A binder for this site must cover a greasy patch of leucine, valine, methionine and aromatic side chains while accommodating the polar and positively charged groups around its rim. The target is a nucleic acid-binding protein from Planctomycetia. All structures and binding effects described here are computed, not measured.

Target sequence: MLEKFRDDAVFADAHYWIAMLNPCDQWHQQVRIVSERLGKVTIVTTDEVLTEVLNAFSGYGKGPRNAVCGLLYRMRLNKSIVIVEQSRASFDFGLSLYDARNDKGYSLVDCISMNTMRRMVIQRILTADQHFAQEGFTVLIK

Starting minibinder: MKFLTEEDKEELLKASFEEIKKFLDKKGIDYDEKELKELFDNKDKKNRRKKIVAYIFILAFLHYLDKNR

Folding the sequences together gives this model.
């Protein structure tokens, strides 16, 4: 018997990952609280989001850089985390949305994330970025 | 699912190299001692402590993922 909760996944953008990994981030406590409240859910993210995460730690030195790489490899093995692979299609569809919303401040990664969420029928996102609310998604970090 | 606490953060923000090693050992969190030492020897005094704490939180998250594999 299929239940509504079996399809209940949450998208995580770069703000979520960076805030979880850096306790000095202004959103750290809020992402911790929301994550605990969510409990057991499938977390969906993308290669493009994880690119931003890696970039955020680029200047931290050898140790942190090695640790973030290790984290990404471990995320691939975690059954509760789905990493959507980058592709020419994700880029082109992202660019199309980017072009169609030329009056908004959406980054290309935002557009790729929005397209991914729509394709996978994901309503909720672990972000504080109100751009996603503008597109009708439920933003979880306040 | 259990991440390091705000109390852990406050402790780590001012802990010595040896105190951090004890903390990680007590929590069972794997780390590379040479990488940790390099962070303590970092010339960027302004950001040194924040980088150390971030390293430890990343390692803790790695530890969490390993336990939930």
């Amino acid at each position: 018997m299929l239940e509504k909760f079996r399809d209940d996944a949450v998208f995580a953008d770069a703000h979520y990952w960076i805030a979880m990994l850096n306790p000095c981030d202004q959103w750290h406590q809020q992402v911790r609280i929301v994550s605990e409240r969510l409990g057991k859910v499938t977390i969906v993210t993308t290669d493009e989001v994880l690119t931003e995460v890696l970039n955020a730690f680029s200047g931290y030195g050898k140790g942190p850089r090695n640790a973030v790489c290790g984290l990404l490899y471990r995320m691939r093995l975690n059954k509760s985390i789905v990493i959507v692979e980058q592709s020419r299609a994700s880029f082109d569809f992202g660019l199309s949305l980017y072009d169609a919303r030329n009056d908004k401040g959406y980054s290309l990664v935002d557009c790729i994330s929005m397209n991914t969420m729509r394709r996978m029928v994901i309503q909720r996102i672990l972000t504080a970025d109100q751009h996603f609310a503008q597109e009708g998604f439920t933003v979880l970090i306040k | 699912m259990k991440f390091l606490t705000e109390e852990d953060k406050e402790e780590l923000l001012k802990a010595s190299f040896e105190e951090i090693k004890k903390f990680l050992d007590k929590k069972g969190i794997d780390y590379d001692e040479k990488e940790l030492k390099e962070l303590f020897d970092n010339k960027d005094k302004k950001n040194r402590r924040k980088k150390i704490v971030a390293y430890i939180f990343i390692l803790a998250f790695l530890h969490y993922l390993d336990k939930n594999r």

The binder's fourth helix lies across the patch, which includes target W17, L21, F57, V68 and L71. Each design mutates the parent, the best binder so far, and is compared with it.

What do F3→M and R69→N together do to binding?

Prediction: They enhance it, and this design becomes the parent. In the binder's opening loop, F3 rests against target M20 and R32, whereas methionine keeps only R32. At the other end, binder R69 sits near the like charge of target R74, while neutral asparagine lightly brushes target L77, N78 and K79. Relief of that repulsion is a plausible cause, though neither mutation is tested alone.

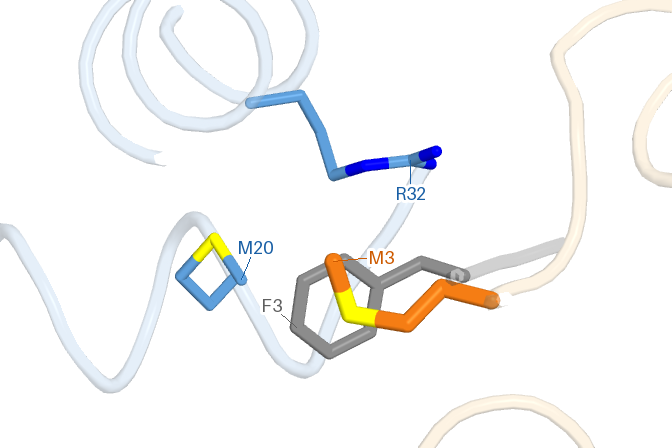
F3→M beside target M20 and R32, with the old side chain gray, the new one orange and the target's residues blue. These views use one predicted model apiece and draw its polar contacts as dashes; the text follows the consensus of the predictions, so the two can differ.

Could you say whether the binder attaches better after K9→E and A54→M?

Prediction: No, it attaches far less well. Binder K9, in the first helix, lies against target P23 and hydrogen-bonds to its backbone. Glutamate instead bonds to target H28 and Q29 and forms a salt bridge with R32. In the fourth helix, A54 touches target Y60, and methionine adds N22, F57 and P64. Meanwhile binder M3, E6 and K51 lose contacts, so the new interactions may come at the cost of the overall fit.

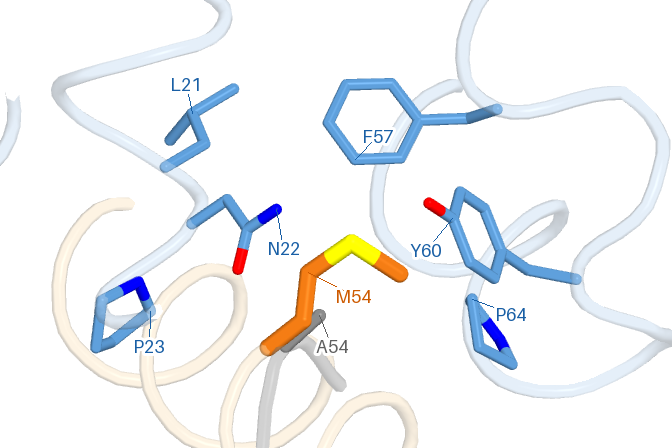
A54→M among target L21, N22, P23, F57, Y60 and P64.

Tell me whether K51→I affects how the binder binds.

Prediction: It doesn't appear to, so the parent stays. Isoleucine preserves this fourth-helix residue's contact with target Y60 but cannot make lysine's hydrogen bond to the backbone of target G59. Binder K45 picks up that bond, perhaps compensating, while several nearby contacts shuffle.

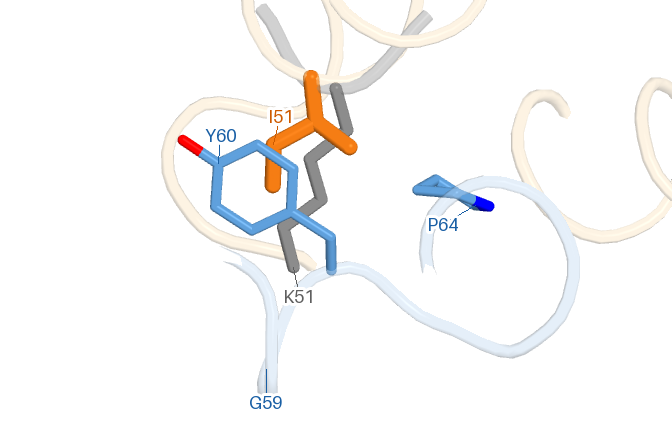
K51→I near target G59, Y60 and P64.

How does binding shift, if at all, with L59→I?

Prediction: It shifts downward. Both side chains only graze target A67, so the contacts do not explain the decline. Isoleucine branches closer to the backbone and may sit less comfortably in the binder's fourth helix.

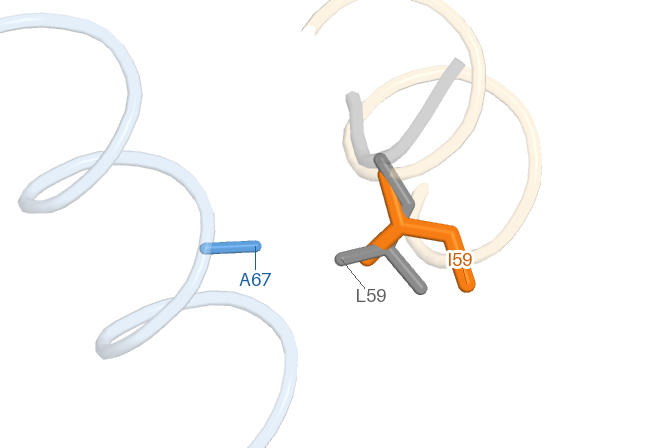
L59→I next to target A67.

Would you tell me whether the E6→A variant binds more tightly or more loosely than the parent?

Prediction: Neither; it binds about as well and is not kept. Alanine removes the hydrogen bond from the binder's first helix to target Q29, leaving only a faint touch. Such a bond may be worth little when water can replace it.

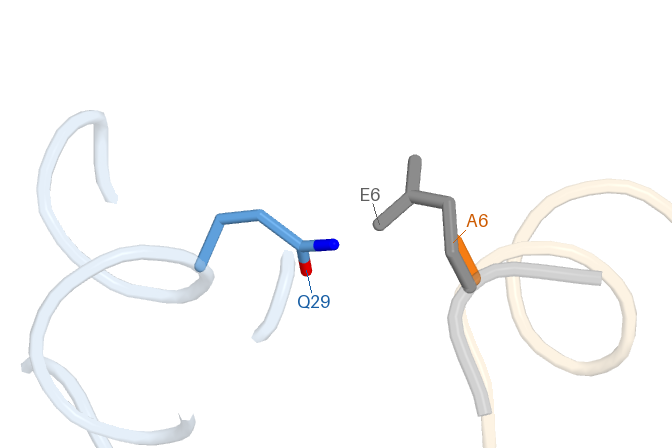
E6→A facing target Q29.

Explain what L4→Y and L65→V do to binding.

Prediction: They impair it severely. Binder L4, in the opening loop, makes a backbone hydrogen bond to target R32. With tyrosine that bond disappears and the residue leans on target P23, while binder M3 also leaves R32. Late in the fourth helix, L65 meets target L71, but the shorter valine meets R74. A displaced loop, poorer hydrophobic coverage or both could be responsible.

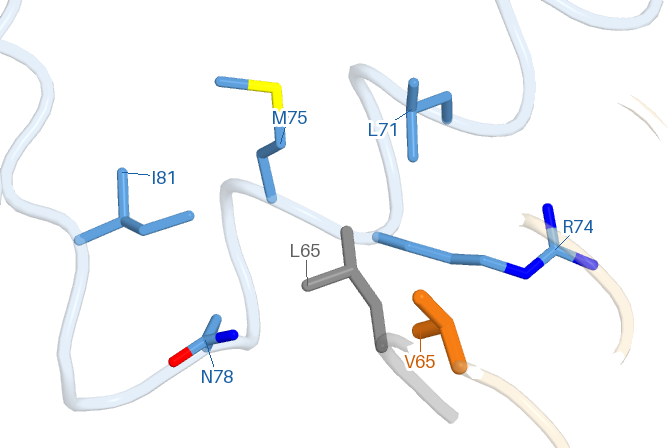
L65→V with target L71, R74, M75, N78 and I81.

After I58→V and L65→I, does the binder attach better than before?

Prediction: No, it attaches less well. Binder I58 sits in the heart of the patch, against target L21, F57, A67 and V68. Valine keeps those neighbors but, being a carbon smaller, probably fills the space less fully. At binder position 65, isoleucine trades target L71 for polar N78. Its branching near the backbone, shared with valine, may also suit the helix poorly.

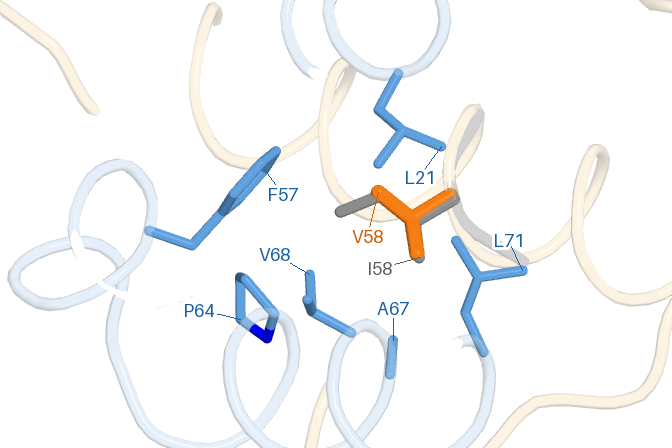
I58→V surrounded by target L21, F57, P64, A67, V68 and L71.

Do the binder mutations E35→I and F57→L affect binding?

Prediction: They seem to: binding weakens sharply. In the parent, E35 of the third helix touches target G63 and hydrogen-bonds to N66, while the binder's F57 ring lies against target P23 and H28. Isoleucine cannot make that bond, and leucine lacks the flat ring. The variant has no reliable modelled placement, so its new contacts cannot be read.

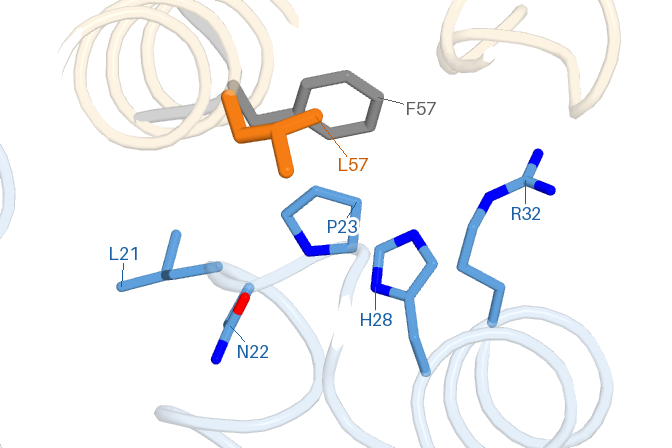
Binder F57→L near target L21, N22, P23, H28 and R32.

Could you tell me how binding shifts, if at all, with K9→S and F57→V in the binder?

Prediction: It shifts downward. Serine still touches target P23 but loses lysine's hydrogen bond to its backbone, probably for lack of reach. Valine keeps P23 and exchanges target H28 for L21, and binder M3 parts from target R32. Shortening both side chains may leave the area around P23 less securely held.

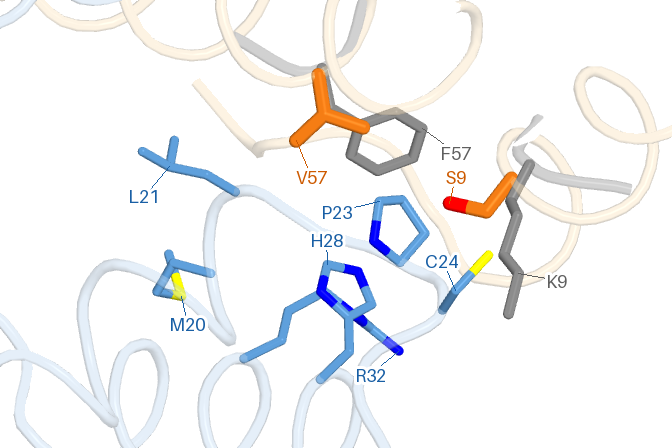
Binder F57→V and K9→S around target M20, L21, P23, C24, H28 and R32.

Does the variant with E35→L and L59→W bind more tightly or more loosely than the parent?

Prediction: Far more loosely. Leucine removes the group that hydrogen-bonds to target N66, and tryptophan puts a bulky ring where binder L59 just skims target A67. Lost polarity or crowding could be the cause, but the modelled arrangement is too uncertain to show new contacts.

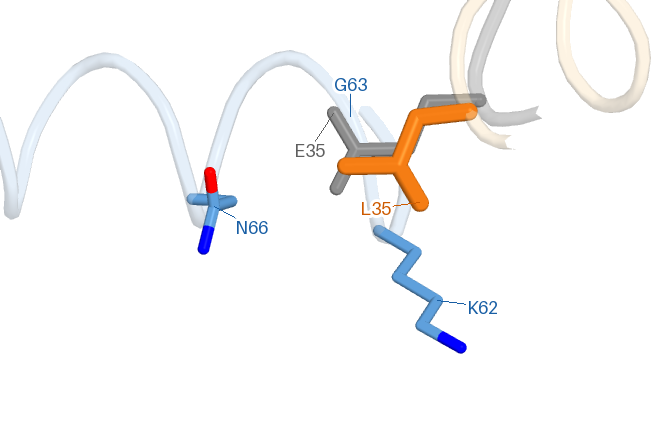
E35→L by target K62, G63 and N66.

What does E35→Q alone do to binding?

Prediction: It impairs it. Glutamine is close to glutamate in size and still touches target G63, yet the hydrogen bond to target N66 is gone. This isolated mutation suggests that the carboxylate itself matters, consistent with the poor showing of both designs that make this position hydrophobic.

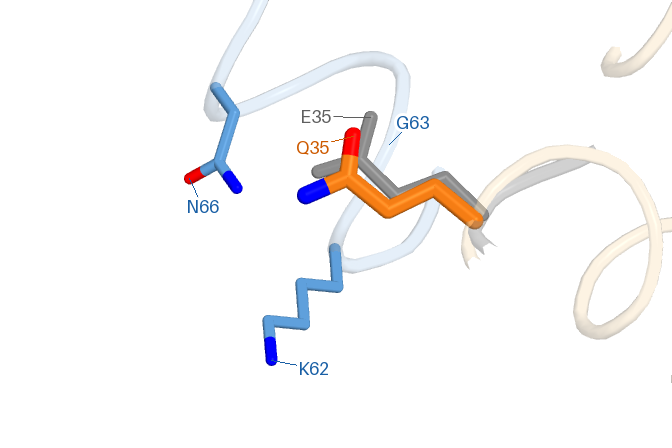
E35→Q alongside target K62, G63 and N66.

Would you say the binder attaches better after E38→Q and I58→V?

Prediction: No, it attaches much less well. Binder residue 38, in the third helix, only grazes target K62 in either form, and V58 keeps isoleucine's neighbors. The contacts leave the drop unexplained, although weaker attraction to K62 and looser central packing are both possible. Both designs carrying V58 fall behind, but each has another mutation.

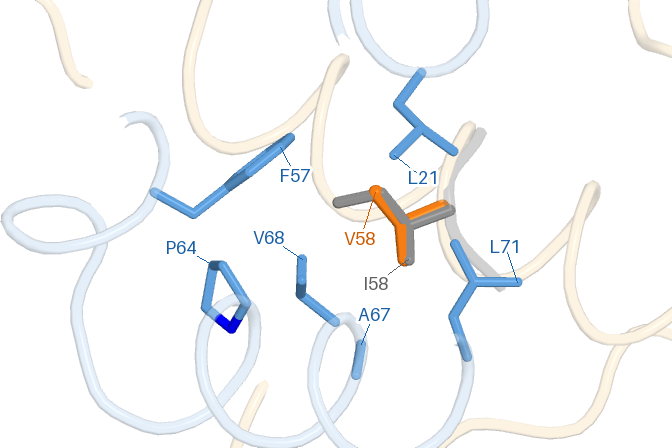
I58→V amid target L21, F57, P64, A67, V68 and L71.

Tell me whether A54→T and D66→G affect binding.

Prediction: They don't appear to, and neither is kept. Threonine retains alanine's contact with target Y60, reaches target F57 and hydrogen-bonds to target N22. Glycine, near the end of the fourth helix, gives up aspartate's salt bridge with target R74. A gain may cancel a loss, or both may matter little.

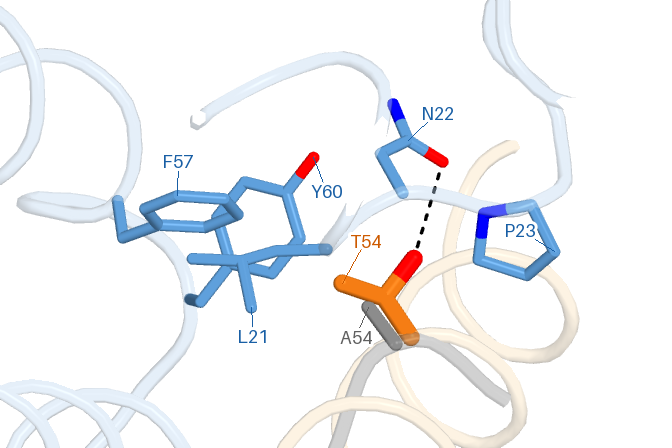
A54→T with target L21, N22, P23, F57 and Y60.

How does binding shift, if at all, when the binder carries F57→L and L62→N?

Prediction: It doesn't shift appreciably, so the parent stays. L57 holds on to target P23 and swaps H28 for L21. Binder L62, in the fourth helix, lies against target G70, L71 and R74; asparagine stays by L71 and R74 and adds hydrogen bonds, including to the backbone of target A67 and L71. Binder M3, E6 and L65 lose contacts. The ring at 57 is apparently dispensable in this combination.

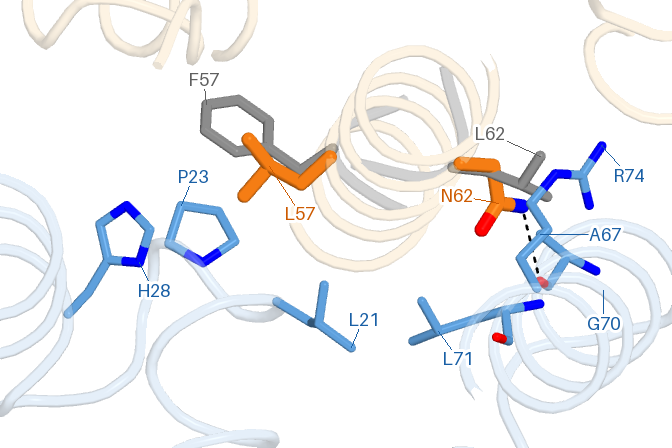
Binder L62→N and F57→L with target L21, P23, H28, A67, G70, L71 and R74.

Please tell me whether the Y55→F variant binds more tightly or more loosely than the parent.

Prediction: Neither; it binds about as well and is not kept. Both fourth-helix rings cover target G63, P64 and A67, which suggests that the ring does the work and the hydroxyl adds little.

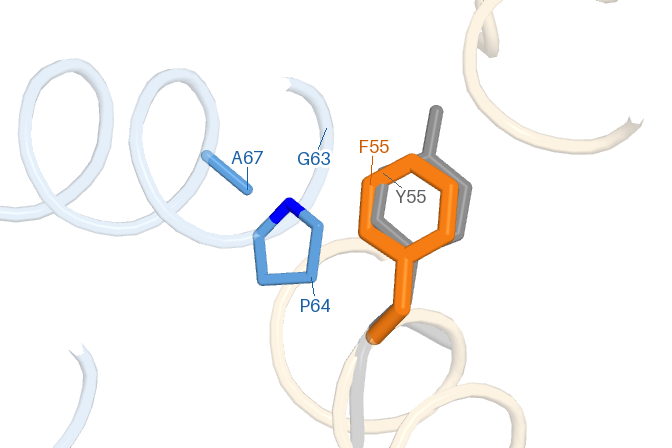
Y55→F over target G63, P64 and A67.

Explain what L62→G does to binding.

Prediction: It enhances it greatly, and this design becomes the parent. Leucine presses against target G70, L71 and R74, whereas glycine scarcely meets L71 and R74. Binder I58 now reaches target L71, while binder L65 leaves L71, touches target I81 and makes a backbone hydrogen bond to N78. Glycine usually destabilizes helices, but here removing the side chain may let the two helices settle together more snugly.

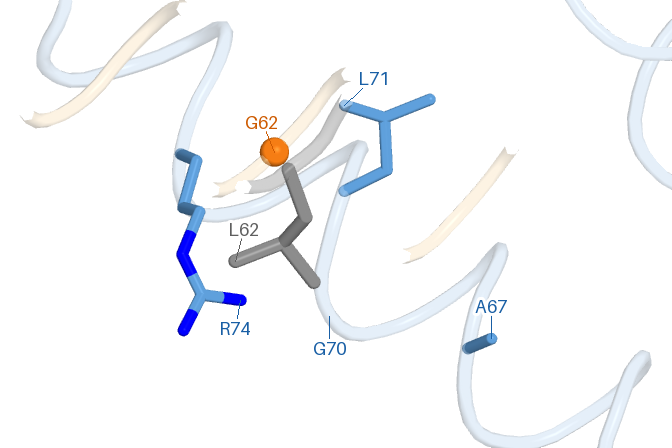
L62→G opposite target A67, G70, L71 and R74.

The best design overall carries F3→M, L62→G and R69→N. It is predicted to bind far better than the starting binder, with a confidently modelled interface.

Final sequence: MKMLTEEDKEELLKASFEEIKKFLDKKGIDYDEKELKELFDNKDKKNRRKKIVAYIFILAFGHYLDKNN

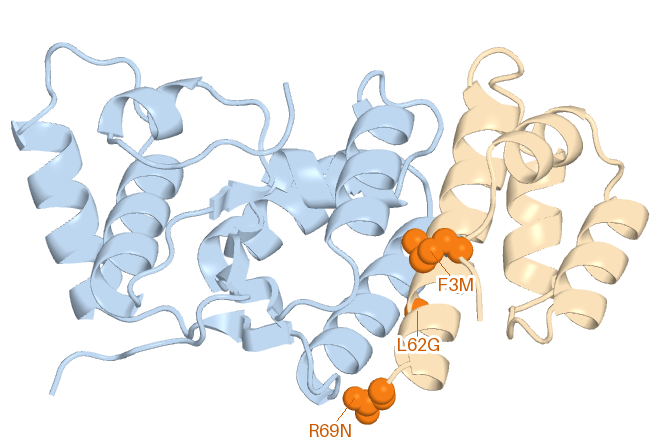
The final complex, with the target pale blue, the binder pale orange and side chains that differ from the start as orange spheres.

For this target, the predictions favor a hydrophobic helix face with room left at position 62, where glycine does best. Binder I58 fills the central patch, F61 (never varied) covers target W17, M20, L21 and L71, and L65 reaches target M75 and I81. Either tyrosine or phenylalanine serves at binder position 55, and a sizeable hydrophobic residue at 57 sits against target P23.

At the rim, the predictions favor binder E35 bonding to target N66 and, less certainly, K9 reaching the backbone of target P23, L4 beside target R32 and a neutral residue at 69. The polar side chains of binder E6 and K51 look replaceable. The clearest mutations to avoid in the binder are E35→Q and L59→I. Valine at 57 or 58, valine or isoleucine at 65, and methionine at 54 also look unfavorable, though they are tested only alongside other mutations.